Designing an antibody Fv against a Bacillus spore coat protein

A lone histidine marks this site on a spore coat protein from an unclassified Bacillus. It sits in a loop among acidic and hydrophobic residues, and nearby strands add more nonpolar surface. The binder is an antibody Fv with a heavy chain (HC) and a light chain (LC), each numbered sequentially. All structures and binding outcomes here are computed predictions, and none comes from an experiment.

Target sequence: MVKRGETMDELNNKRNTCFGELLERMKDVKIPCCVYIKKGNLFNFPANHSYYDCVLTPVFKIMRVEKKSGCIELSPLIPIDIEGCPSDLSEHLFSLVETNDRFTFQLDCICGIIGLPPELVNQCLPPIEPKC

Starting design: VH: DVQLQESGPSLVKPSQTLSLTCSVTGDSVISNVWSWIRKFPGNRLEYMGYVDFFGKTYYNPSLKSRISITRDTSKNQYYLDLNSVTTEDTATYYCANNSGDYWGQGTLVTVSA VL: DIVLTQSPATLSVTPGNSVSLSCRASQSVSLYLHWYQQKSHESPRLLIKFVSILESGIPSRFSGSGSGTDFTLSINSVETEDFGMYFCQQDKNRPSTFGGGTKLEIK

Folding the sequences together gives this model.
């Protein structure tokens, strides 16, 4: 509900500040996330890594939050199973592998966020090569 | 710390629906894959199914179309409904995350006339 | 369904001795074999995931080994707190299944 005297810019800044604070906290606690964009679509990114070529992933690490400009920098994480193969998030998820890919969203593009367990990020596999 | 607690009736009559609630604290219900497991008399464990990060479900075929697992993100809970129960559904019911790190205390449900 | 057969059904041991519990799968489960402990009136507690990876907070006297269809949980120098039920679980193939359990009891 708009308070008396507030402009649309002030309301947008309030919304961006709230979301930005959540994202900054998630970044600080190292919580990986999935991002919903317009109309509730889950955003997927074709991530690359030395062992994985063009793996479509919905999971990201928050690299930077710029609350004044309303931007967020994300890096895709590749979900893998214990055998080092790309996995879904439901049954065989063992680790979220960091990548060197980066991309930036405007906060206004994000409709929702799911946090995932941070202990999954870079959980070490035994010294085996991926079988897939 | 993540904590899970089952709640619901301890006694259900045959042919009725068994309905249980798992209350999650210390984590968001949308931030994990949540499952139901039951333990029959005689120490036999049965995996019942899960609901994932996106609200998708999987159900053990042994339960066929009798089972439903849902969640409510506003209450931070997820639920088990088991239809058309018989005395063979008497068991201790556990909620847990699917990787098995967190378990509720379990609730005994007896199905009896 | 993949059947997990645990043996023995009951294992009696004097504290300080070492034991091994067996779990055999009706078909290969690769690395998707997990071990749980359940004491009376308690919930299951994950001990070992993926055959041999010790869960955080579990004493190092617990270890797991095996491959494919034959798996072993070993407890070196059993302590009084270790008595209870032990279950193996596979989640390689749907549905996930559990073994029938081994009761570890004081001799």
């Amino acid at each position: 509900m708009v308070k008396r005297g507030e402009t649309m810019d002030e309301l947008n800044n309030k919304r961006n500040t709230c979301f930005g604070e959540l994202l900054e906290r998630m970044k600080d606690v190292k919580i990986p996330c999935c991002v919903y964009i317009k109309k509730g679509n889950l955003f997927n990114f074709p991530a690359n890594h030395s062992y994985y070529d063009c793996v479509l992933t919905p999971v990201f690490k928050i690299m930077r939050v710029e609350k004044k400009s309303g931007c967020i920098e994300l890096s895709p994480l590749i979900p893998i199973d214990i055998e080092g193969c790309p996995s879904d998030l439901s049954e065989h998820l063992f680790s979220l592998v960091e990548t060197n890919d980066r991309f930036t969203f405007q906060l206004d593009c994000i409709c929702g966020i799911i946090g995932l367990p941070p202990e999954l990020v870079n959980q070490c596999l035994p010294p085996i090569e991926p079988k897939c | 710390d993540v904590q899970l607690q089952e709640s619901g009736p301890s006694l259900v009559k045959p042919s009725q629906t068994l309905s249980l609630t798992c209350s999650v604290t210390g984590d968001s219900v949308i931030s994990n894959v949540w499952s139901w497991i039951r333990k029959f008399p005689g120490n036999r464990l049965e995996y019942m199914g899960y609901v994932d990060f996106f609200g998708k479900t999987y159900y053990n075929p042994s339960l066929k179309s009798r089972i439903s697992i849902t969640r409510d993100t506003s209450k931070n809970q997820y639920y088990l409904d088991l239809n058309s129960v018989t005395t063979e559904d008497t068991a201790t019911y556990y909620c847990a995350n699917n990787s098995g790190d967190y378990w509720g205390q379990g609730t005994l449900v007896t199905v009896s006339a | 369904d993949i059947v997990l057969t645990q043996s023995p059904a009951t294992l009696s041991v004097t504290p300080g001795n070492s034991v091994s519990l067996s779990c055999r799968a009706s078909q290969s489960v690769s690395l998707y074999l997990h071990w749980y402990q359940q004491k009376s009136h308690e919930s299951p507690r994950l001990l070992i995931k993926f055959v041999s990876i010790l869960e955080s907070g579990i004493p190092s006297r617990f270890s797991g080994s095996g491959s494919g269809t034959d798996f072993t949980l070993s407890i070196n120098s059993v302590e009084t707190e270790d008595f209870g039920m032990y279950f193996c679980q596979q989640d390689k193939n749907r549905p996930s299944t559990f073994g029938g359990g081994t009761k570890l009891e004081i001799k």

At the start, HC F53 and F54 lie against target L89 and its hydrophobic neighbours, while HC Y50 and D52 meet target S90. LC L31, Y32 and F50 gather around target I82, and LC R94 forms a salt bridge with target E91. The histidine, target H92, hydrogen-bonds to the backbone of LC D91. Each candidate is made from the best design so far, the incumbent, and compared with it.

1. Does LC S30R favour binding or disfavour it? Prediction: neither, it seems. In CDR-L1, the serine's hydrogen bond to target E83 becomes a salt bridge, but the arginine also comes close to the positive target K131. Attraction and repulsion may roughly cancel. Elsewhere, LC L31 gains contact with target E83, and LC I53 trades target F94 for P126. The starting design remains the incumbent.

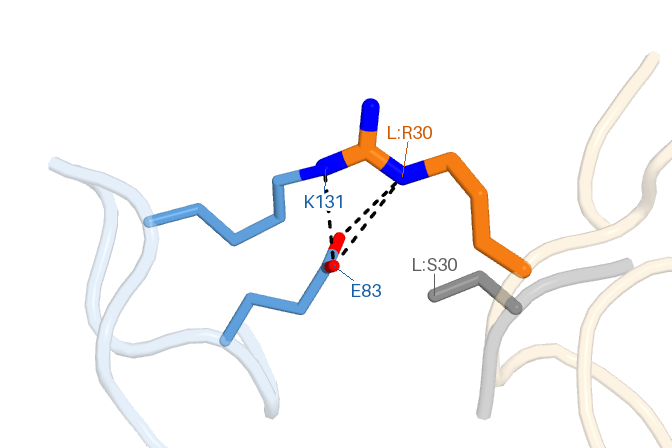
LC S30R beside target E83 and K131, with the old side chain in gray, the new one in orange and target residues in blue. Each close-up shows one of several predicted models, with close polar atoms joined by dashes; a bond that most other predictions lack is treated as absent in the text.

2. Would HC I30T likely compromise the hold of the binder on the target? Prediction: unlikely; the hold would probably tighten. This CDR-H1 isoleucine only grazes target I113 and I114, and the smaller, more polar threonine only grazes target I114 and G115. Such faint contacts do not explain the gain. The change is carried forward.

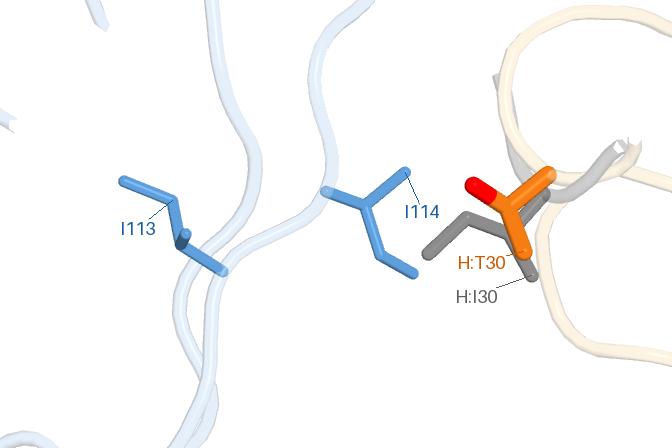
HC I30T with target I113 and I114.

3. Is the HC F53D variant a weaker or stronger partner for the target? Prediction: far weaker, it appears. The phenylalanine in CDR-H2 nestles against target L89, L116 and P117, whereas the aspartate variant cannot be placed on the target with confidence. A short, charged side chain is probably a poor substitute for a ring that covers nonpolar surface. The incumbent stands.

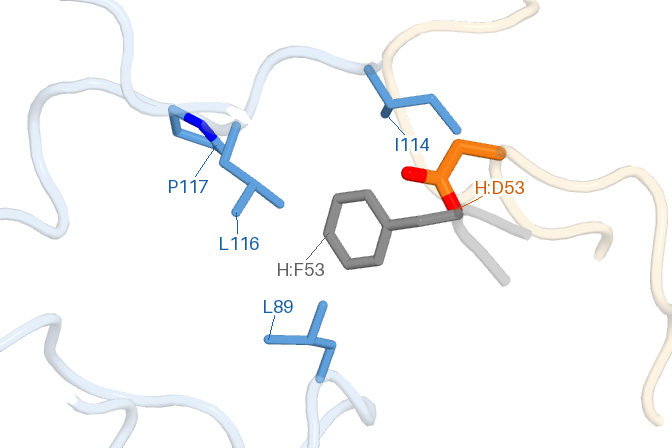
HC F53D with target L89, I114, L116 and P117.

4. For binding to the target, is the HC V33L variant an upgrade or a downgrade? Prediction: an upgrade. Both side chains merely brush target L89 and S90 from CDR-H1, and the differences appear nearby. HC Y50 leaves target E91 to hydrogen-bond with the backbone of target S90, which HC Y58 now also contacts. The longer leucine may help its neighbours settle against this loop. This candidate becomes the incumbent.

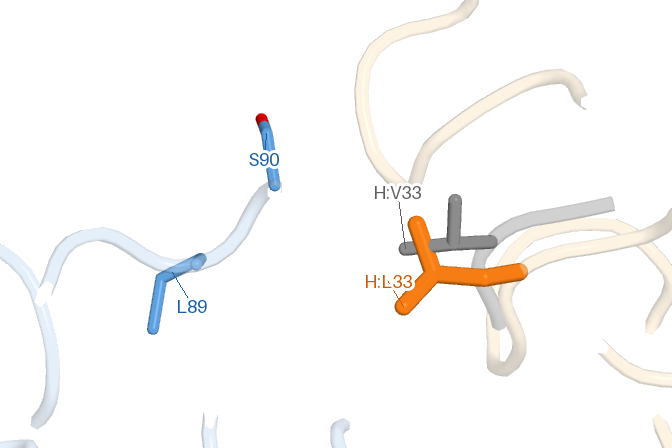
HC V33L with target L89 and S90.

5. Does HC Y50H cost us anything in binding to the target? Prediction: yes, it costs binding. The CDR-H2 tyrosine hydrogen-bonds to the backbone of target S90, but histidine hardly reaches that residue, and HC D52 stops packing against it too. Histidine can form hydrogen bonds, yet it is probably too short to replace the tyrosine hydroxyl here. The change is dropped.

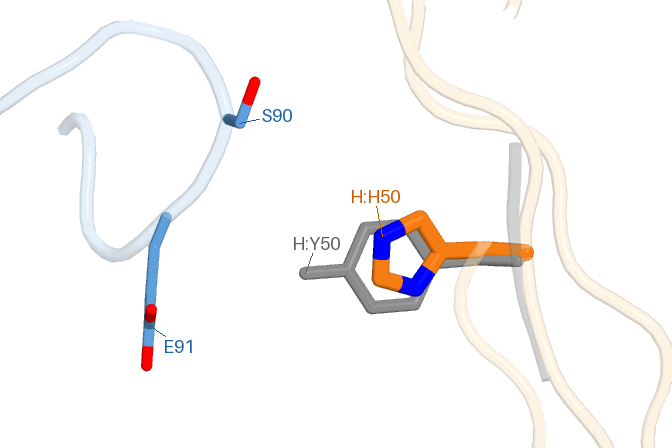
HC Y50H with target S90 and E91.

6. Does LC K92R favour binding or disfavour it? Prediction: seemingly neither. In both versions, this CDR-L3 residue hydrogen-bonds to target H92 through its own backbone. Exchanging one long, positive side chain for another leaves that bond intact, which plausibly accounts for the tie. The lysine stays.

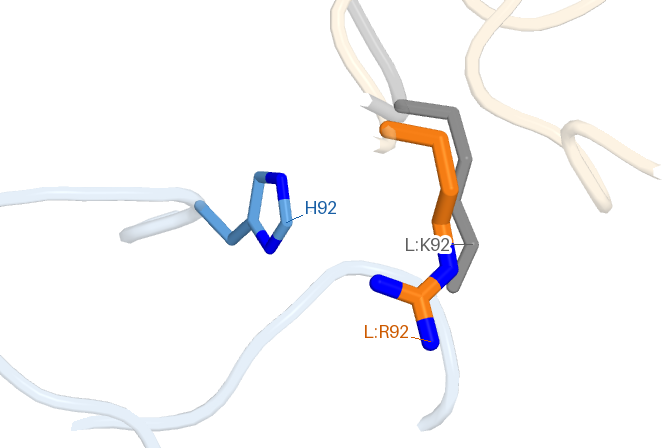
LC K92R with target H92.

7. Would HC F53L likely compromise the binder's hold? Prediction: yes, it likely would. Leucine preserves the phenylalanine's contacts with target L89 and L116 but misses target P117. The setback is milder than with aspartate, suggesting that nonpolar character meets part of the need and a broad ring covers the patch more fully. The incumbent keeps its phenylalanine.

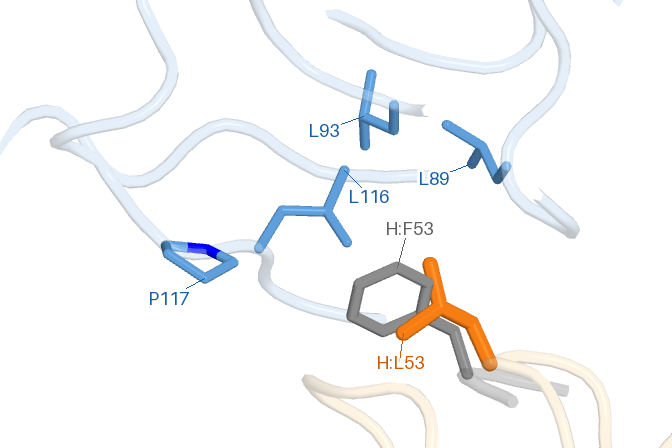
HC F53L with target L89, L93, L116 and P117.

8. Is the LC D91F variant a weaker or stronger partner for the target? Prediction: stronger, it appears. This CDR-L3 position retains its backbone hydrogen bond to target H92, and the new ring rests against target E91. Added packing and the removal of a negative charge near an acidic loop may both help. HC Y50 switches its hydrogen bond from target S90 back to E91. The gain comes even though HC D52 loses its contacts with target S90 and HC D101 approaches the like-charged target E119. The change is carried forward.

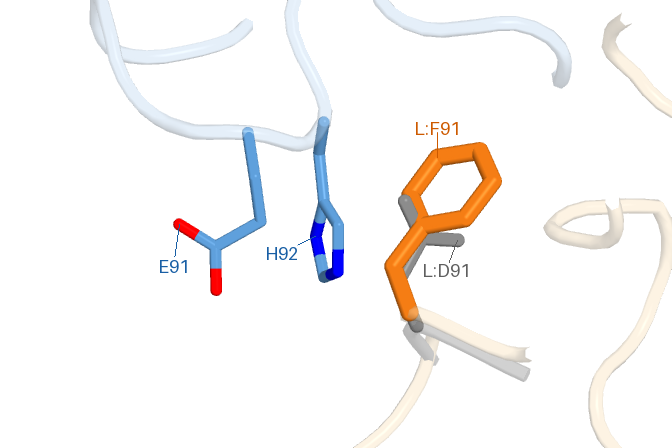
LC D91F with target E91 and H92.

9. For binding, is the LC S30K variant an upgrade or a downgrade? Prediction: neither; a sideways move. Where serine offers a hydrogen bond, lysine lies along target E83 and forms a salt bridge with it, while LC I53 picks up target P126. As with arginine, the ion pair brings no clear benefit, perhaps because water competes well for these charges. The incumbent is unchanged.

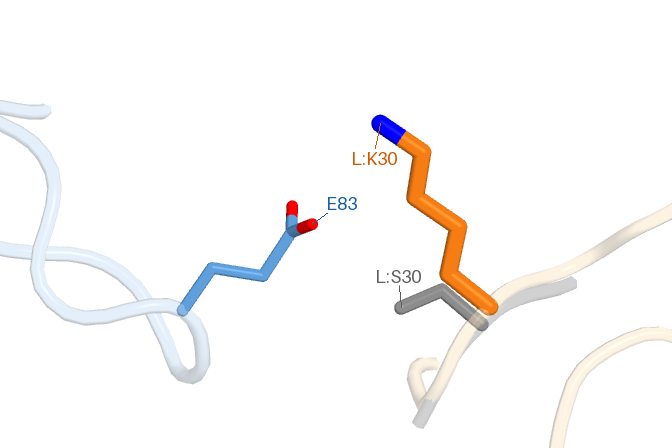
LC S30K with target E83.

10. Does HC T30Y cost us anything in binding? Prediction: no cost; binding holds about level. Threonine only skims target I114 and G115, whereas tyrosine spreads across target I31, G115, L116, P117 and P118. HC V29 also reaches target I31, and HC S31 now bonds to the backbone of target G115 through its own backbone instead of its side chain. The contacts do not explain why this wider coverage earns nothing. The threonine stays.

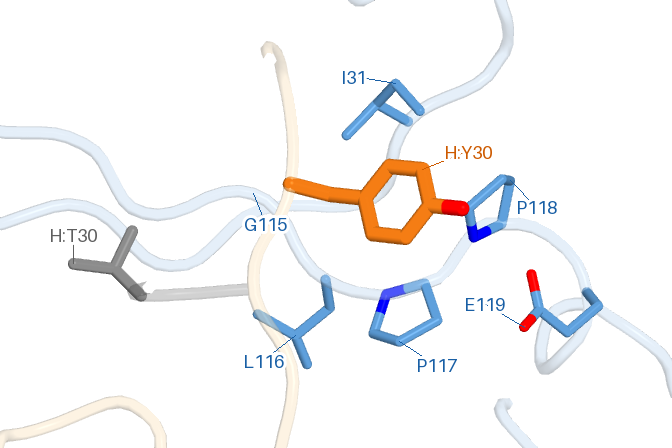
HC T30Y with target I31, G115, L116, P117, P118 and E119, the old binder laid onto the new pose.

11. Does LC S52G favour binding or disfavour it? Prediction: neither, it seems. The CDR-L2 serine makes only glancing contact with target P126, and glycine makes no lasting contact at all. There is apparently little here to lose. The incumbent stands.

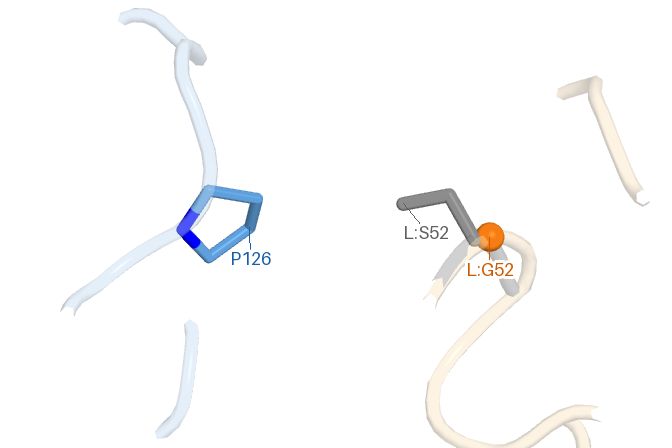
LC S52G with target P126.

12. Would LC Y32E likely compromise the binder's hold? Prediction: unlikely; the hold probably stays the same. The CDR-L1 tyrosine hydrogen-bonds to target D81 and leans on target I82 and H92. Glutamate keeps only the contact with target H92 and adds a hydrogen bond to it, while LC K92 loses its backbone bond to that histidine. The new polar pairing may offset the losses. The change is not kept.

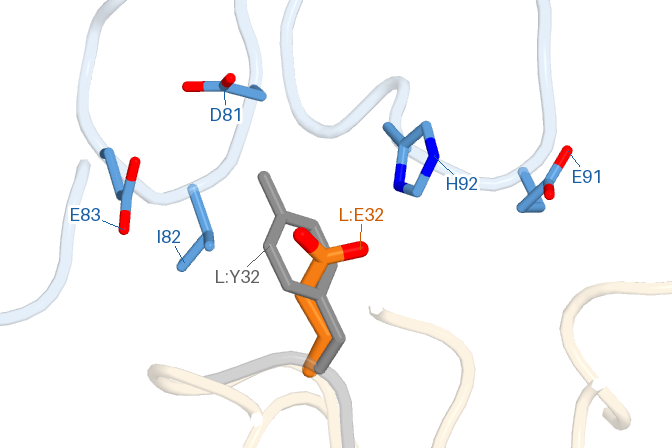
LC Y32E with target D81, I82, E83, E91 and H92.

13. Is the HC Y50P variant a weaker or stronger partner for the target? Prediction: weaker, it appears. In the incumbent, tyrosine both presses against target E91 and hydrogen-bonds to it. Proline has no stable contact with the target, and HC F54 loses touch with target C34. As with histidine, lost reach is a likely cause, and proline may also strain the backbone. The tyrosine stays.

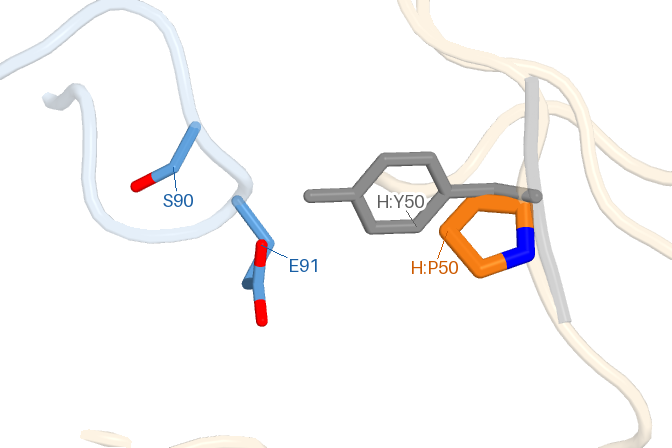
HC Y50P with target S90 and E91.

14. For binding, is the HC L33T variant an upgrade or a downgrade? Prediction: a downgrade. Leucine by now sits against target S90, while threonine only brushes target L89, and LC F91 loses its packing with target E91. Threonine and valine are both short and branched near the backbone, and both trail leucine, so length or shape probably matters here. The change is dropped.

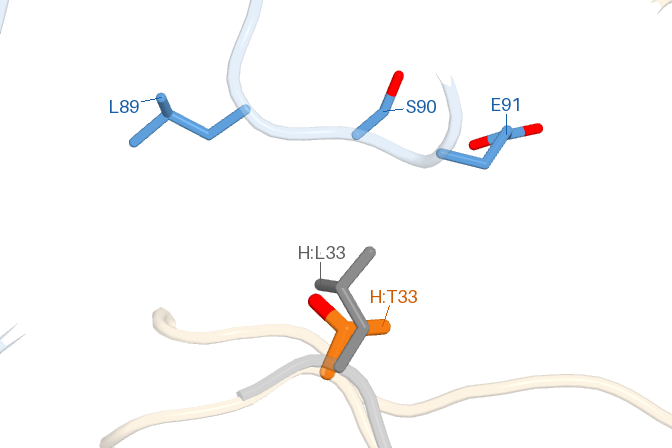
HC L33T with target L89, S90 and E91.

15. Does HC F54E cost us anything in binding? Prediction: yes, a great deal. This CDR-H2 phenylalanine fits against target C34, L42, L89 and I114, whereas glutamate finds no steady partner. The binder shifts on the target, parting HC L33 from target S90 and HC F53 from target L116 and P117. Replacing the ring with a charge likely removes a hydrophobic anchor that positions the rest of the interface. The incumbent stands.

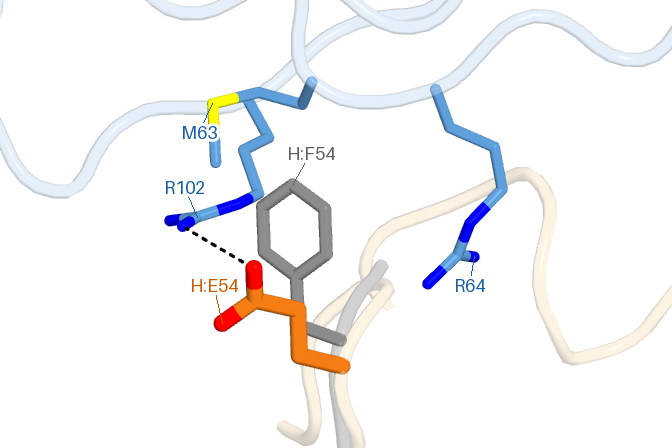
HC F54E with target M63, R64 and R102, the old binder laid onto the new pose.

The best design overall is candidate 8, which combines HC I30T, HC V33L and LC D91F. It is predicted to bind far better than the starting design, and its interface is modelled with confidence.

Final design: VH: DVQLQESGPSLVKPSQTLSLTCSVTGDSVTSNLWSWIRKFPGNRLEYMGYVDFFGKTYYNPSLKSRISITRDTSKNQYYLDLNSVTTEDTATYYCANNSGDYWGQGTLVTVSA VL: DIVLTQSPATLSVTPGNSVSLSCRASQSVSLYLHWYQQKSHESPRLLIKFVSILESGIPSRFSGSGSGTDFTLSINSVETEDFGMYFCQQFKNRPSTFGGGTKLEIK

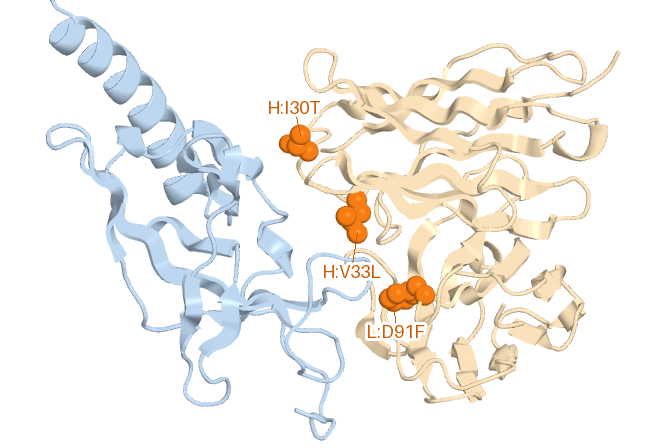
The whole final complex, with the target in pale blue, the binder in pale orange and the side chains that differ from the start as orange spheres.

What does this target want from a binder? Above all, the predictions favour aromatic, nonpolar side chains at HC 53 and 54, covering the patch formed by target C34, L42, L89, I114, L116 and P117. Along target S90 to H92, they favour leucine at HC 33, the reach and hydroxyl of tyrosine at HC 50, and phenylalanine over aspartate at LC 91. At HC 30, threonine is preferred to isoleucine, and tyrosine does about as well as threonine.

The modelled interface also includes LC L31, F50 and I53 over the target I82 and F94 surface, a salt bridge from LC R94 to target E91, and a hydrogen bond from HC S31 to target G115, although no candidate tests these positions directly. LC 30, 32, 52 and 92 tolerate the changes tried, and a salt bridge to target E83 brings no predicted gain.

The predictions argue most strongly against negative charge at HC 53 or 54. They also disfavour leucine at HC 53, histidine or proline at HC 50, and a short, branched side chain at HC 33.